User: The target is the DUF503 domain-containing protein from Clostridiales bacterium.

Target sequence: MMHLLVVTASLRAPWCTSLKDKRSVVKPLVQKIRQQFNVSANESGHQDSHTMMEITIAGLSFDTASGDSLNEALYGFIQRNTQAEIIAWDAEYR

Starting nanobody, numbered sequentially along the chain: QVQLVESGGGLVQVGGSLRLSCVVSGSVSNILATGWYRQAPGKRREMVADIFRSGNKNYAGSVKGRFTISRDNAKKTSYLQMNNVKPEDTGVYYCRLLGSSAYWGQGTQVTVSS

A model of the two together, with the target as the first chain:
Amino acid sequence: MMHLLVVTASLRAPWCTSLKDKRSVVKPLVQKIRQQFNVSANESGHQDSHTMMEITIAGLSFDTASGDSLNEALYGFIQRNTQAEIIAWDAEYR
Amino acid sequence: QVQLVESGGGLVQVGGSLRLSCVVSGSVSNILATGWYRQAPGKRREMVADIFRSGNKNYAGSVKGRFTISRDNAKKTSYLQMNNVKPEDTGVYYCRLLGSSAYWGQGTQVTVSS
């Protein structure tokens, strides 16, 4: 039975002083996530904030063990691929 | 309330070792990871190591092979074993819990001297 992992990650980039600055942080990160993983990923919140961003990621997994591995891999990848600070991480299975 | 208290910081000579501890008090649920971060003067706070609920670990490239993160769930304590320290390891080390929110300790100073 397939599981759907849904991750909502909140990040903060305090050095950004404009929406243009923030988009230069979040847009490449979302593109890298899509390139590295077989998942759907989009900025999903804080669109009007200069420093805050929310990314929602959805991926299929064969079981909860592989879903947990994907969850941890997504976290590690984001941590290594942005200077923005991860301030919240919510994972849900459907 | 959740509190994180770091200890074990201090002065250490290049090539030496230090062990940092982080004791968690209070009730915390739905934690993804416990981690250690550091901040050198004039620099941004950077990740050093994370240990996941699963027991899997991640390290910054600059510390891989030299530092080891571990935990003791019964004591609600995480550890950072720092071996073969270098001058660039100098900074304030912070413990962090991450879940639906992030929780931080106040930090412990590590100073590497020649």

Reply: All structures and outcomes discussed here are computed predictions, untested by experiment.

User: What does Ser100Arg do in the binder's CDR3?

Reply: Predicted affinity is higher, and this design becomes the parent, the one that further swaps build on. Ser100 makes a hydrogen bond to the target's Asp90, whereas arginine lies against that residue and forms a salt bridge with it. A long, positively charged side chain probably makes a better partner for the carboxylate than a short hydroxyl.

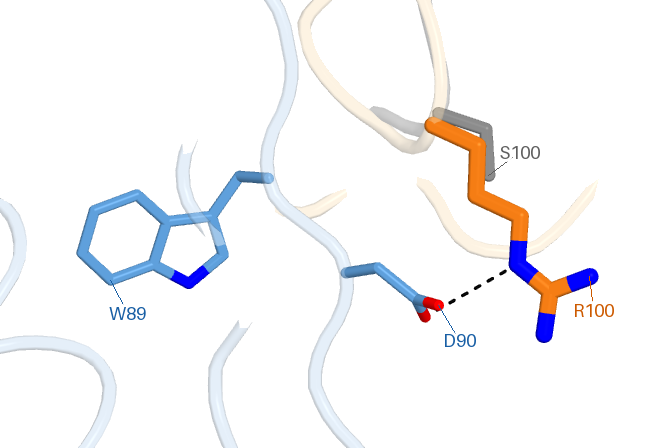
Ser100Arg beside target Trp89 and Asp90, with the old side chain gray, the new one orange and the target's residues blue. Each close-up shows one of several predicted models, with close polar atoms joined by dashes; the discussion ignores those that don't recur across predictions.

User: With Arg100 in place, how does Leu98Thr fare in the same loop?

Reply: It brings a large predicted loss. Leu98 nestles between Tyr75 on a target helix and the target strand running from Ile86 to Trp89. Threonine reaches only Tyr75, to which it adds a hydrogen bond. Some contacts appear elsewhere, but binder Asp50 lets go of Tyr75, and binder Ala102 loses its backbone hydrogen bond with target Ile87. The shorter, more polar side chain seems unable to bridge helix and strand.

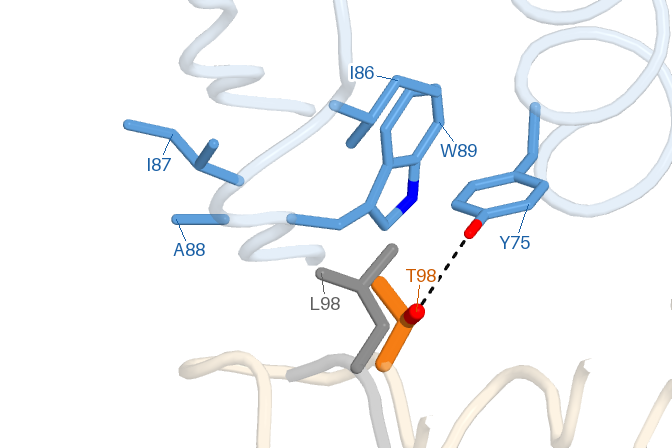
Leu98Thr with target Tyr75 and Ile86 through Trp89.

User: What about Gly99Ser, one residue along?

Reply: This swap is predicted to weaken binding greatly. Gly99 shares a backbone hydrogen bond with the target's Trp89, while serine only grazes that residue. Binder Leu98 also slips off target Ile87, and binder Asp50 off target Tyr75. Glycine allows backbone shapes that other residues resist, so even a small side chain may distort this loop.

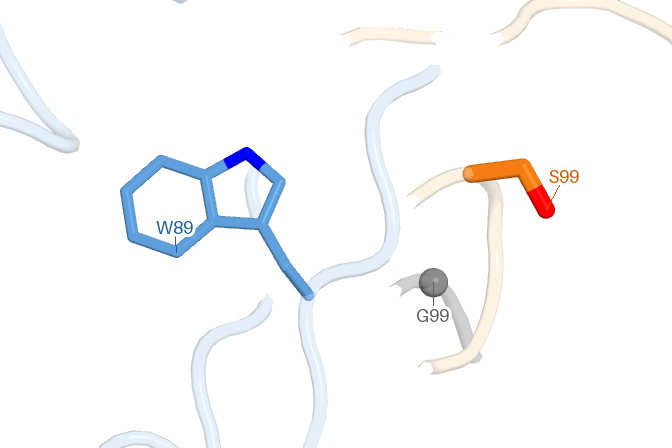
Gly99Ser next to target Trp89.

User: Over in CDR2, what happens with Phe52Asn?

Reply: The design is far inferior to the parent by the score. The Phe52 ring rests against the target's Glu72 and Tyr75. Asparagine trades that packing for a hydrogen bond to Glu72, while binder Asn56 loses its own bond to the same glutamate. Binder Ala33 now touches Tyr75, but apparently cannot stand in for the ring.

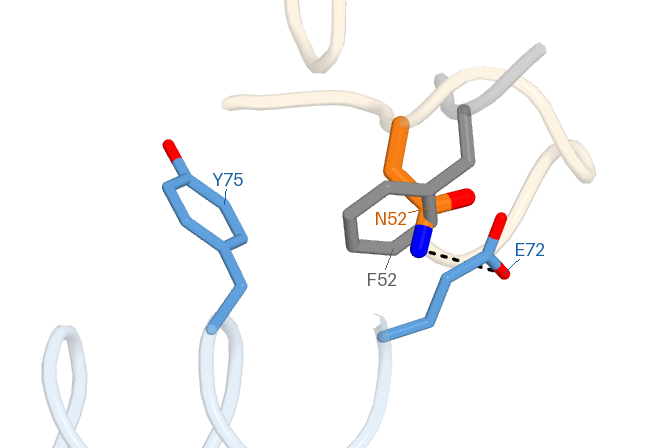
Phe52Asn beside target Glu72 and Tyr75.

User: And Ser101Arg, back in CDR3?

Reply: Predicted affinity is essentially unchanged, so the parent keeps Ser101. Serine and arginine both merely brush the target's Ile87 and Ala88. Unlike its neighbor at binder position 100, this arginine forms no salt bridge, which may be why the extra charge adds nothing.

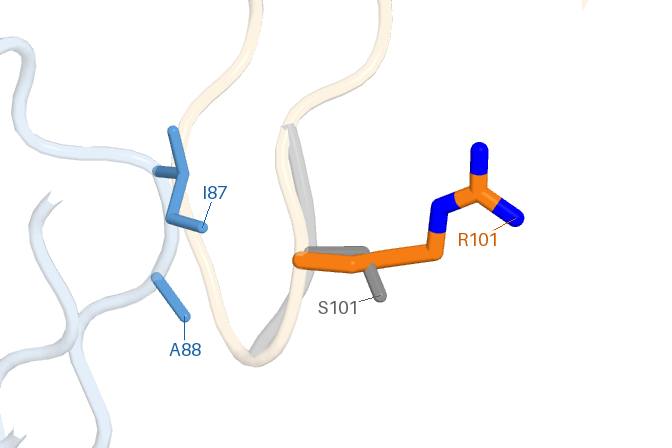
Ser101Arg near target Ile87 and Ala88.

User: How does Phe52His compare with the parent?

Reply: It underperforms in silico by a wide margin. Histidine still sits against the target's Glu72 and Tyr75, and the only contact lost is between binder Met47 and target Gln79. The contacts hardly explain so large a drop, although a smaller, more polar ring may pack less favorably here.

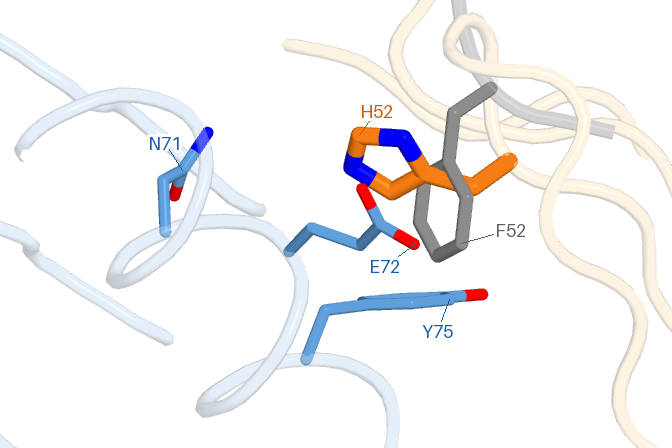
Phe52His with target Asn71, Glu72 and Tyr75.

User: What does Leu32Phe do in CDR1?

Reply: It gives a predicted gain, and Phe32 joins Arg100 in the parent. Leucine touches the target's Tyr75 and Trp89. Phenylalanine keeps both and extends to Asn71 and Glu72 on the target helix. The broad, flat ring probably helps by covering more surface beside two aromatic partners.

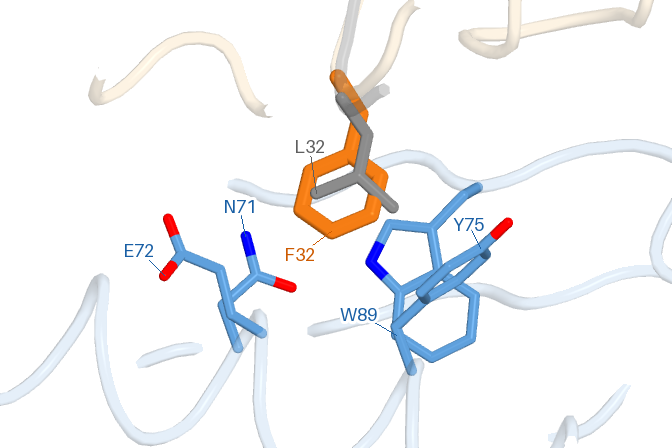
Leu32Phe among target Asn71, Glu72, Tyr75 and Trp89.

User: How does Phe52Asn behave on this new parent?

Reply: Predicted affinity is again much lower. The parent's Phe52 lies against target Glu72 and Tyr75, but the variant cannot be placed reliably on the target, so its contacts are unknown. The added ring at binder position 32 does not appear to make Phe52 dispensable.

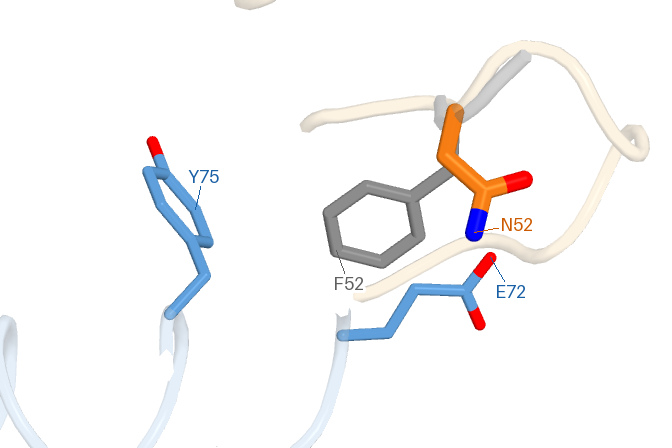
Phe52Asn laid onto the earlier design's pose, with target Glu72 and Tyr75.

User: What comes of Phe32His?

Reply: A large predicted loss follows. Histidine stays against the target's Tyr75 and Trp89, but replaces the packing against Asn71 and Glu72 with a hydrogen bond to Asn71. That bond seems a poor exchange for nonpolar coverage of the helix, perhaps because a polar ring is costlier to pull out of water.

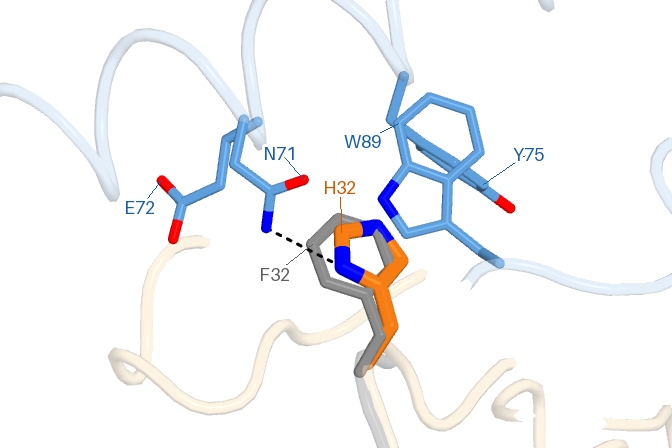
Phe32His with target Asn71, Glu72, Tyr75 and Trp89.

User: What is the outcome for Gly99Ile?

Reply: By the score, it is far inferior. No dependable bound arrangement emerges, so the fate of glycine's backbone bond to target Trp89 is unclear. Isoleucine branches close to the backbone and could restrict the loop's shape, but that is an inference from general chemistry.

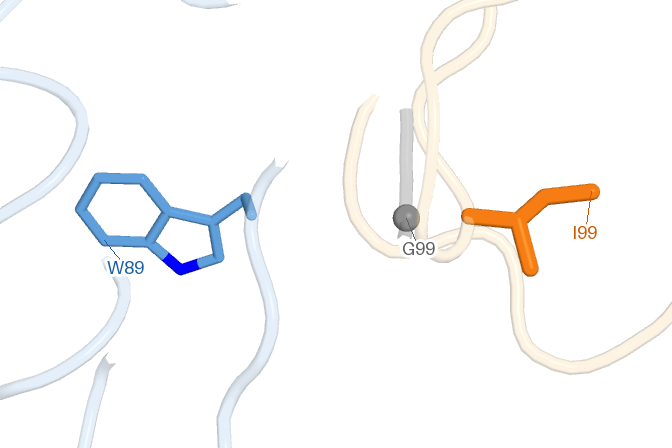
Gly99Ile beside target Trp89.

User: How about Ser54Asn in CDR2?

Reply: Predicted affinity is lower, and Ser54 stays. Both side chains form a hydrogen bond to the target's Glu72, so the contacts do not account for the difference. Serine may simply make that bond with a more comfortable geometry.

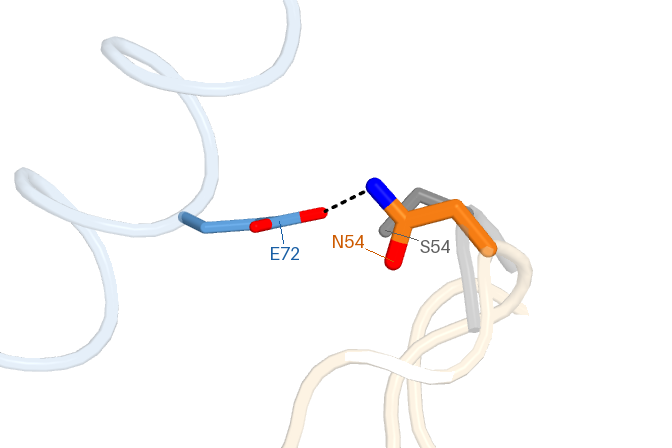
Ser54Asn next to target Glu72.

User: What does Leu98Phe do?

Reply: It is predicted to weaken binding sharply. Phenylalanine retains the target's Tyr75 and Ile86 but gives up leucine's contacts with Ile87, Ala88 and Trp89. Binder Asp50 also comes away from Tyr75. Being hydrophobic appears insufficient here, since a rigid ring fits the space differently from a branched chain.

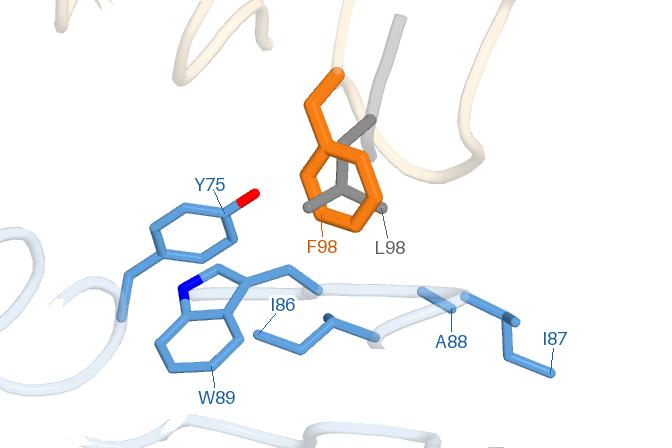
Leu98Phe with target Tyr75 and Ile86 through Trp89.

User: And Phe32Tyr in CDR1?

Reply: This design heavily underperforms the parent in silico. Tyrosine still meets the target's Asn71, Tyr75 and Trp89, losing only Glu72. That small change does not fully explain the result. The added hydroxyl may crowd the site or lack a good hydrogen-bonding partner.

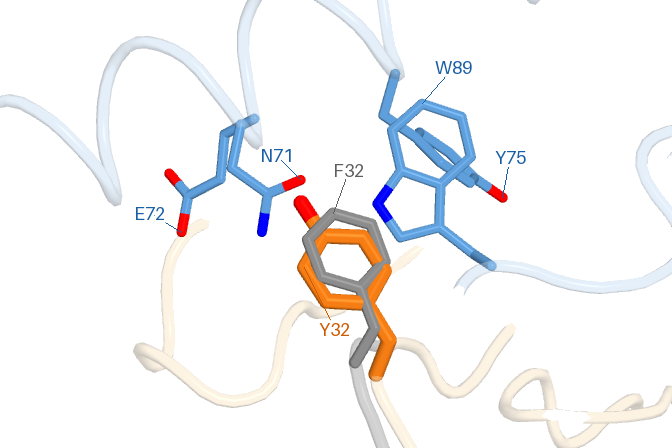
Phe32Tyr among target Asn71, Glu72, Tyr75 and Trp89.

User: What happens with Leu98Arg?

Reply: The predicted loss is large. The modelled complex is too uncertain for new contacts to be read from it. Leucine sits amid largely nonpolar target side chains, including Tyr75, Ile86 and Trp89, and these would probably be poor surroundings for a long, charged residue.

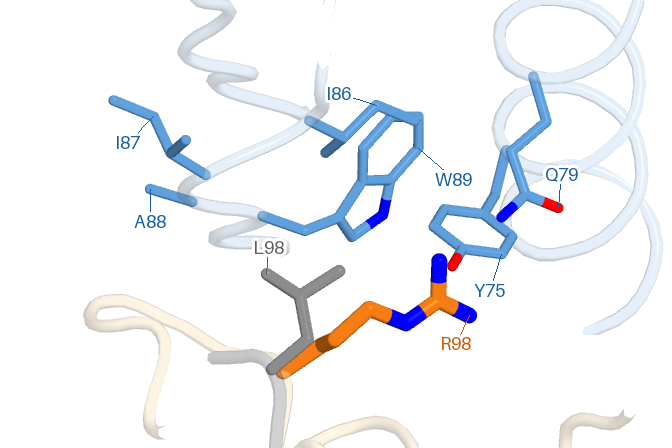
Leu98Arg laid onto the earlier design's pose, with target Tyr75, Gln79 and Ile86 through Trp89.

User: How does Arg96Thr fare, at the base of CDR3?

Reply: It is inferior by the score. Arg96 makes a hydrogen bond to the target's Tyr75, while threonine has no consistent contact with the target. It is probably too short to span the gap.

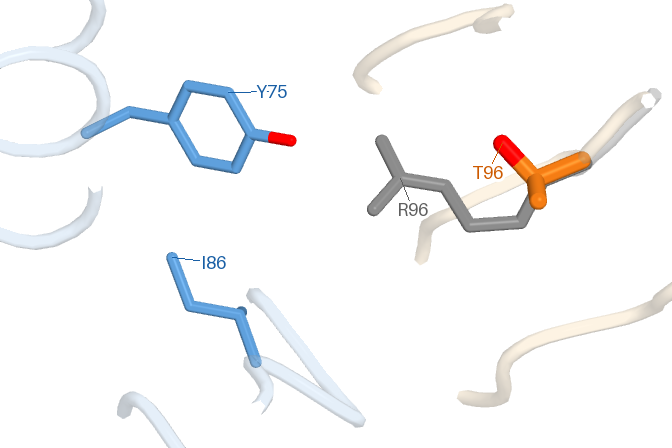
Arg96Thr near target Tyr75 and Ile86.

User: What about Gly99Val?

Reply: Predicted affinity is far lower. As with isoleucine, there is no trustworthy placement to compare with glycine's backbone pairing to target Trp89. Valine is smaller but branches at the same point, so it may constrain the loop in the same way.

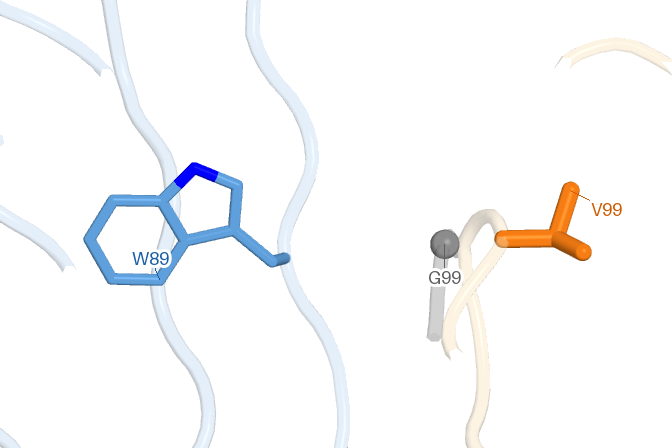
Gly99Val beside target Trp89.

User: What does Asn58Leu do in CDR2?

Reply: It is predicted to strengthen binding, and Leu58 is carried forward with Phe32 and Arg100. Asparagine only skims the target's Gln79, whereas leucine settles against Tyr75 and Gly76. Having no side chain, that glycine leaves the target helix open to close approach, which likely suits a nonpolar partner.

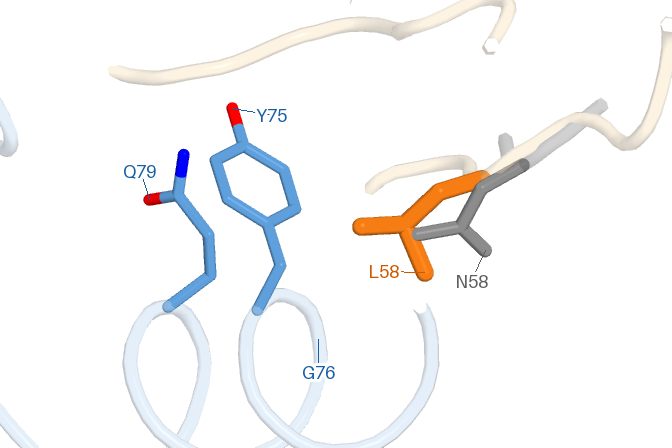
Asn58Leu with target Tyr75, Gly76 and Gln79.

User: How does Gly99Trp do on that parent?

Reply: It underperforms in silico, so Gly99 remains. Tryptophan loses the backbone bond to target Trp89 and finds no stable contact of its own. Binder Leu98 stops packing against target Ile86 and Ile87, as does binder Arg100 against target Asp90. However, Arg100 takes over the backbone pairing with Trp89, binder Arg44 bonds to target Gln83, and binder Leu58 reaches target Gln79. This rearrangement may explain why the drop is milder than for the other Gly99 swaps, though the parent also differs.

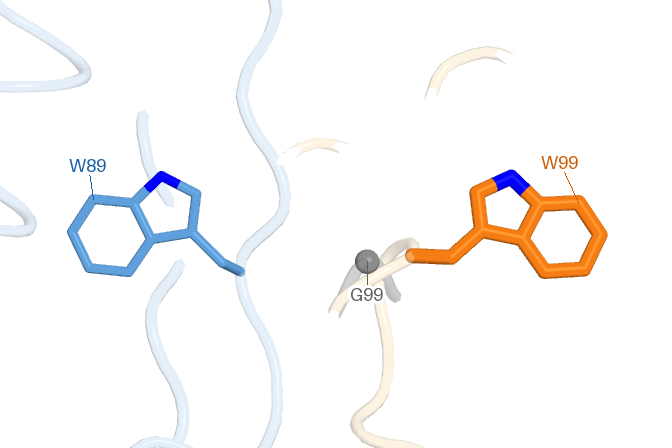
Gly99Trp next to target Trp89.

User: Which design is best overall?

Reply: The one combining Leu32Phe, Asn58Leu and Ser100Arg. It is far superior to the starting nanobody by the score, and its interface is predicted with confidence.

Its sequence: QVQLVESGGGLVQVGGSLRLSCVVSGSVSNIFATGWYRQAPGKRREMVADIFRSGNKLYAGSVKGRFTISRDNAKKTSYLQMNNVKPEDTGVYYCRLLGRSAYWGQGTQVTVSS

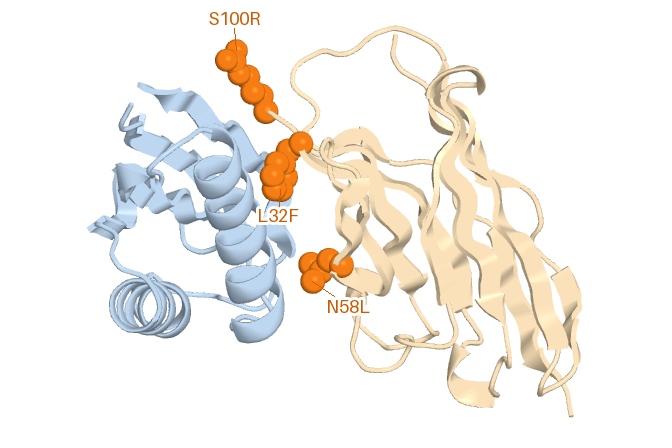
The whole final complex, with the target pale blue, the binder pale orange and the side chains that differ from the start as orange spheres.

User: What does this target want from a binder?

Reply: The predictions favor well-fitted nonpolar side chains around the target's Tyr75. On the binder, that means phenylalanine at 32 and 52, leucine at 58, and leucine at 98 to link the target's helix and strand. Along that strand, they favor backbone hydrogen bonds from binder Gly99 and Ala102, plus arginine at 100 to pair with target Asp90.

Polar contacts complete the modelled site. Binder Asp50 and Arg96 bond to target Tyr75, and binder Ser54 and Asn56 to target Glu72. From the framework, Tyr37 and Met47 meet target Gln79, Arg44 meets target Trp15 and Gln83, and Arg45 pairs with target Glu85. Of these binder positions, only 54 and 96 are varied, and both do better with the original residue.

The predictions argue against replacing Gly99, putting more polar residues at 32 or 52, changing the shape or charge of Leu98, or shortening Arg96. Trading packing for a new hydrogen bond repeatedly fares poorly, and added positive charge helps only where it has an acidic partner. The favored swaps keep a position's firm contacts with the target and add to them.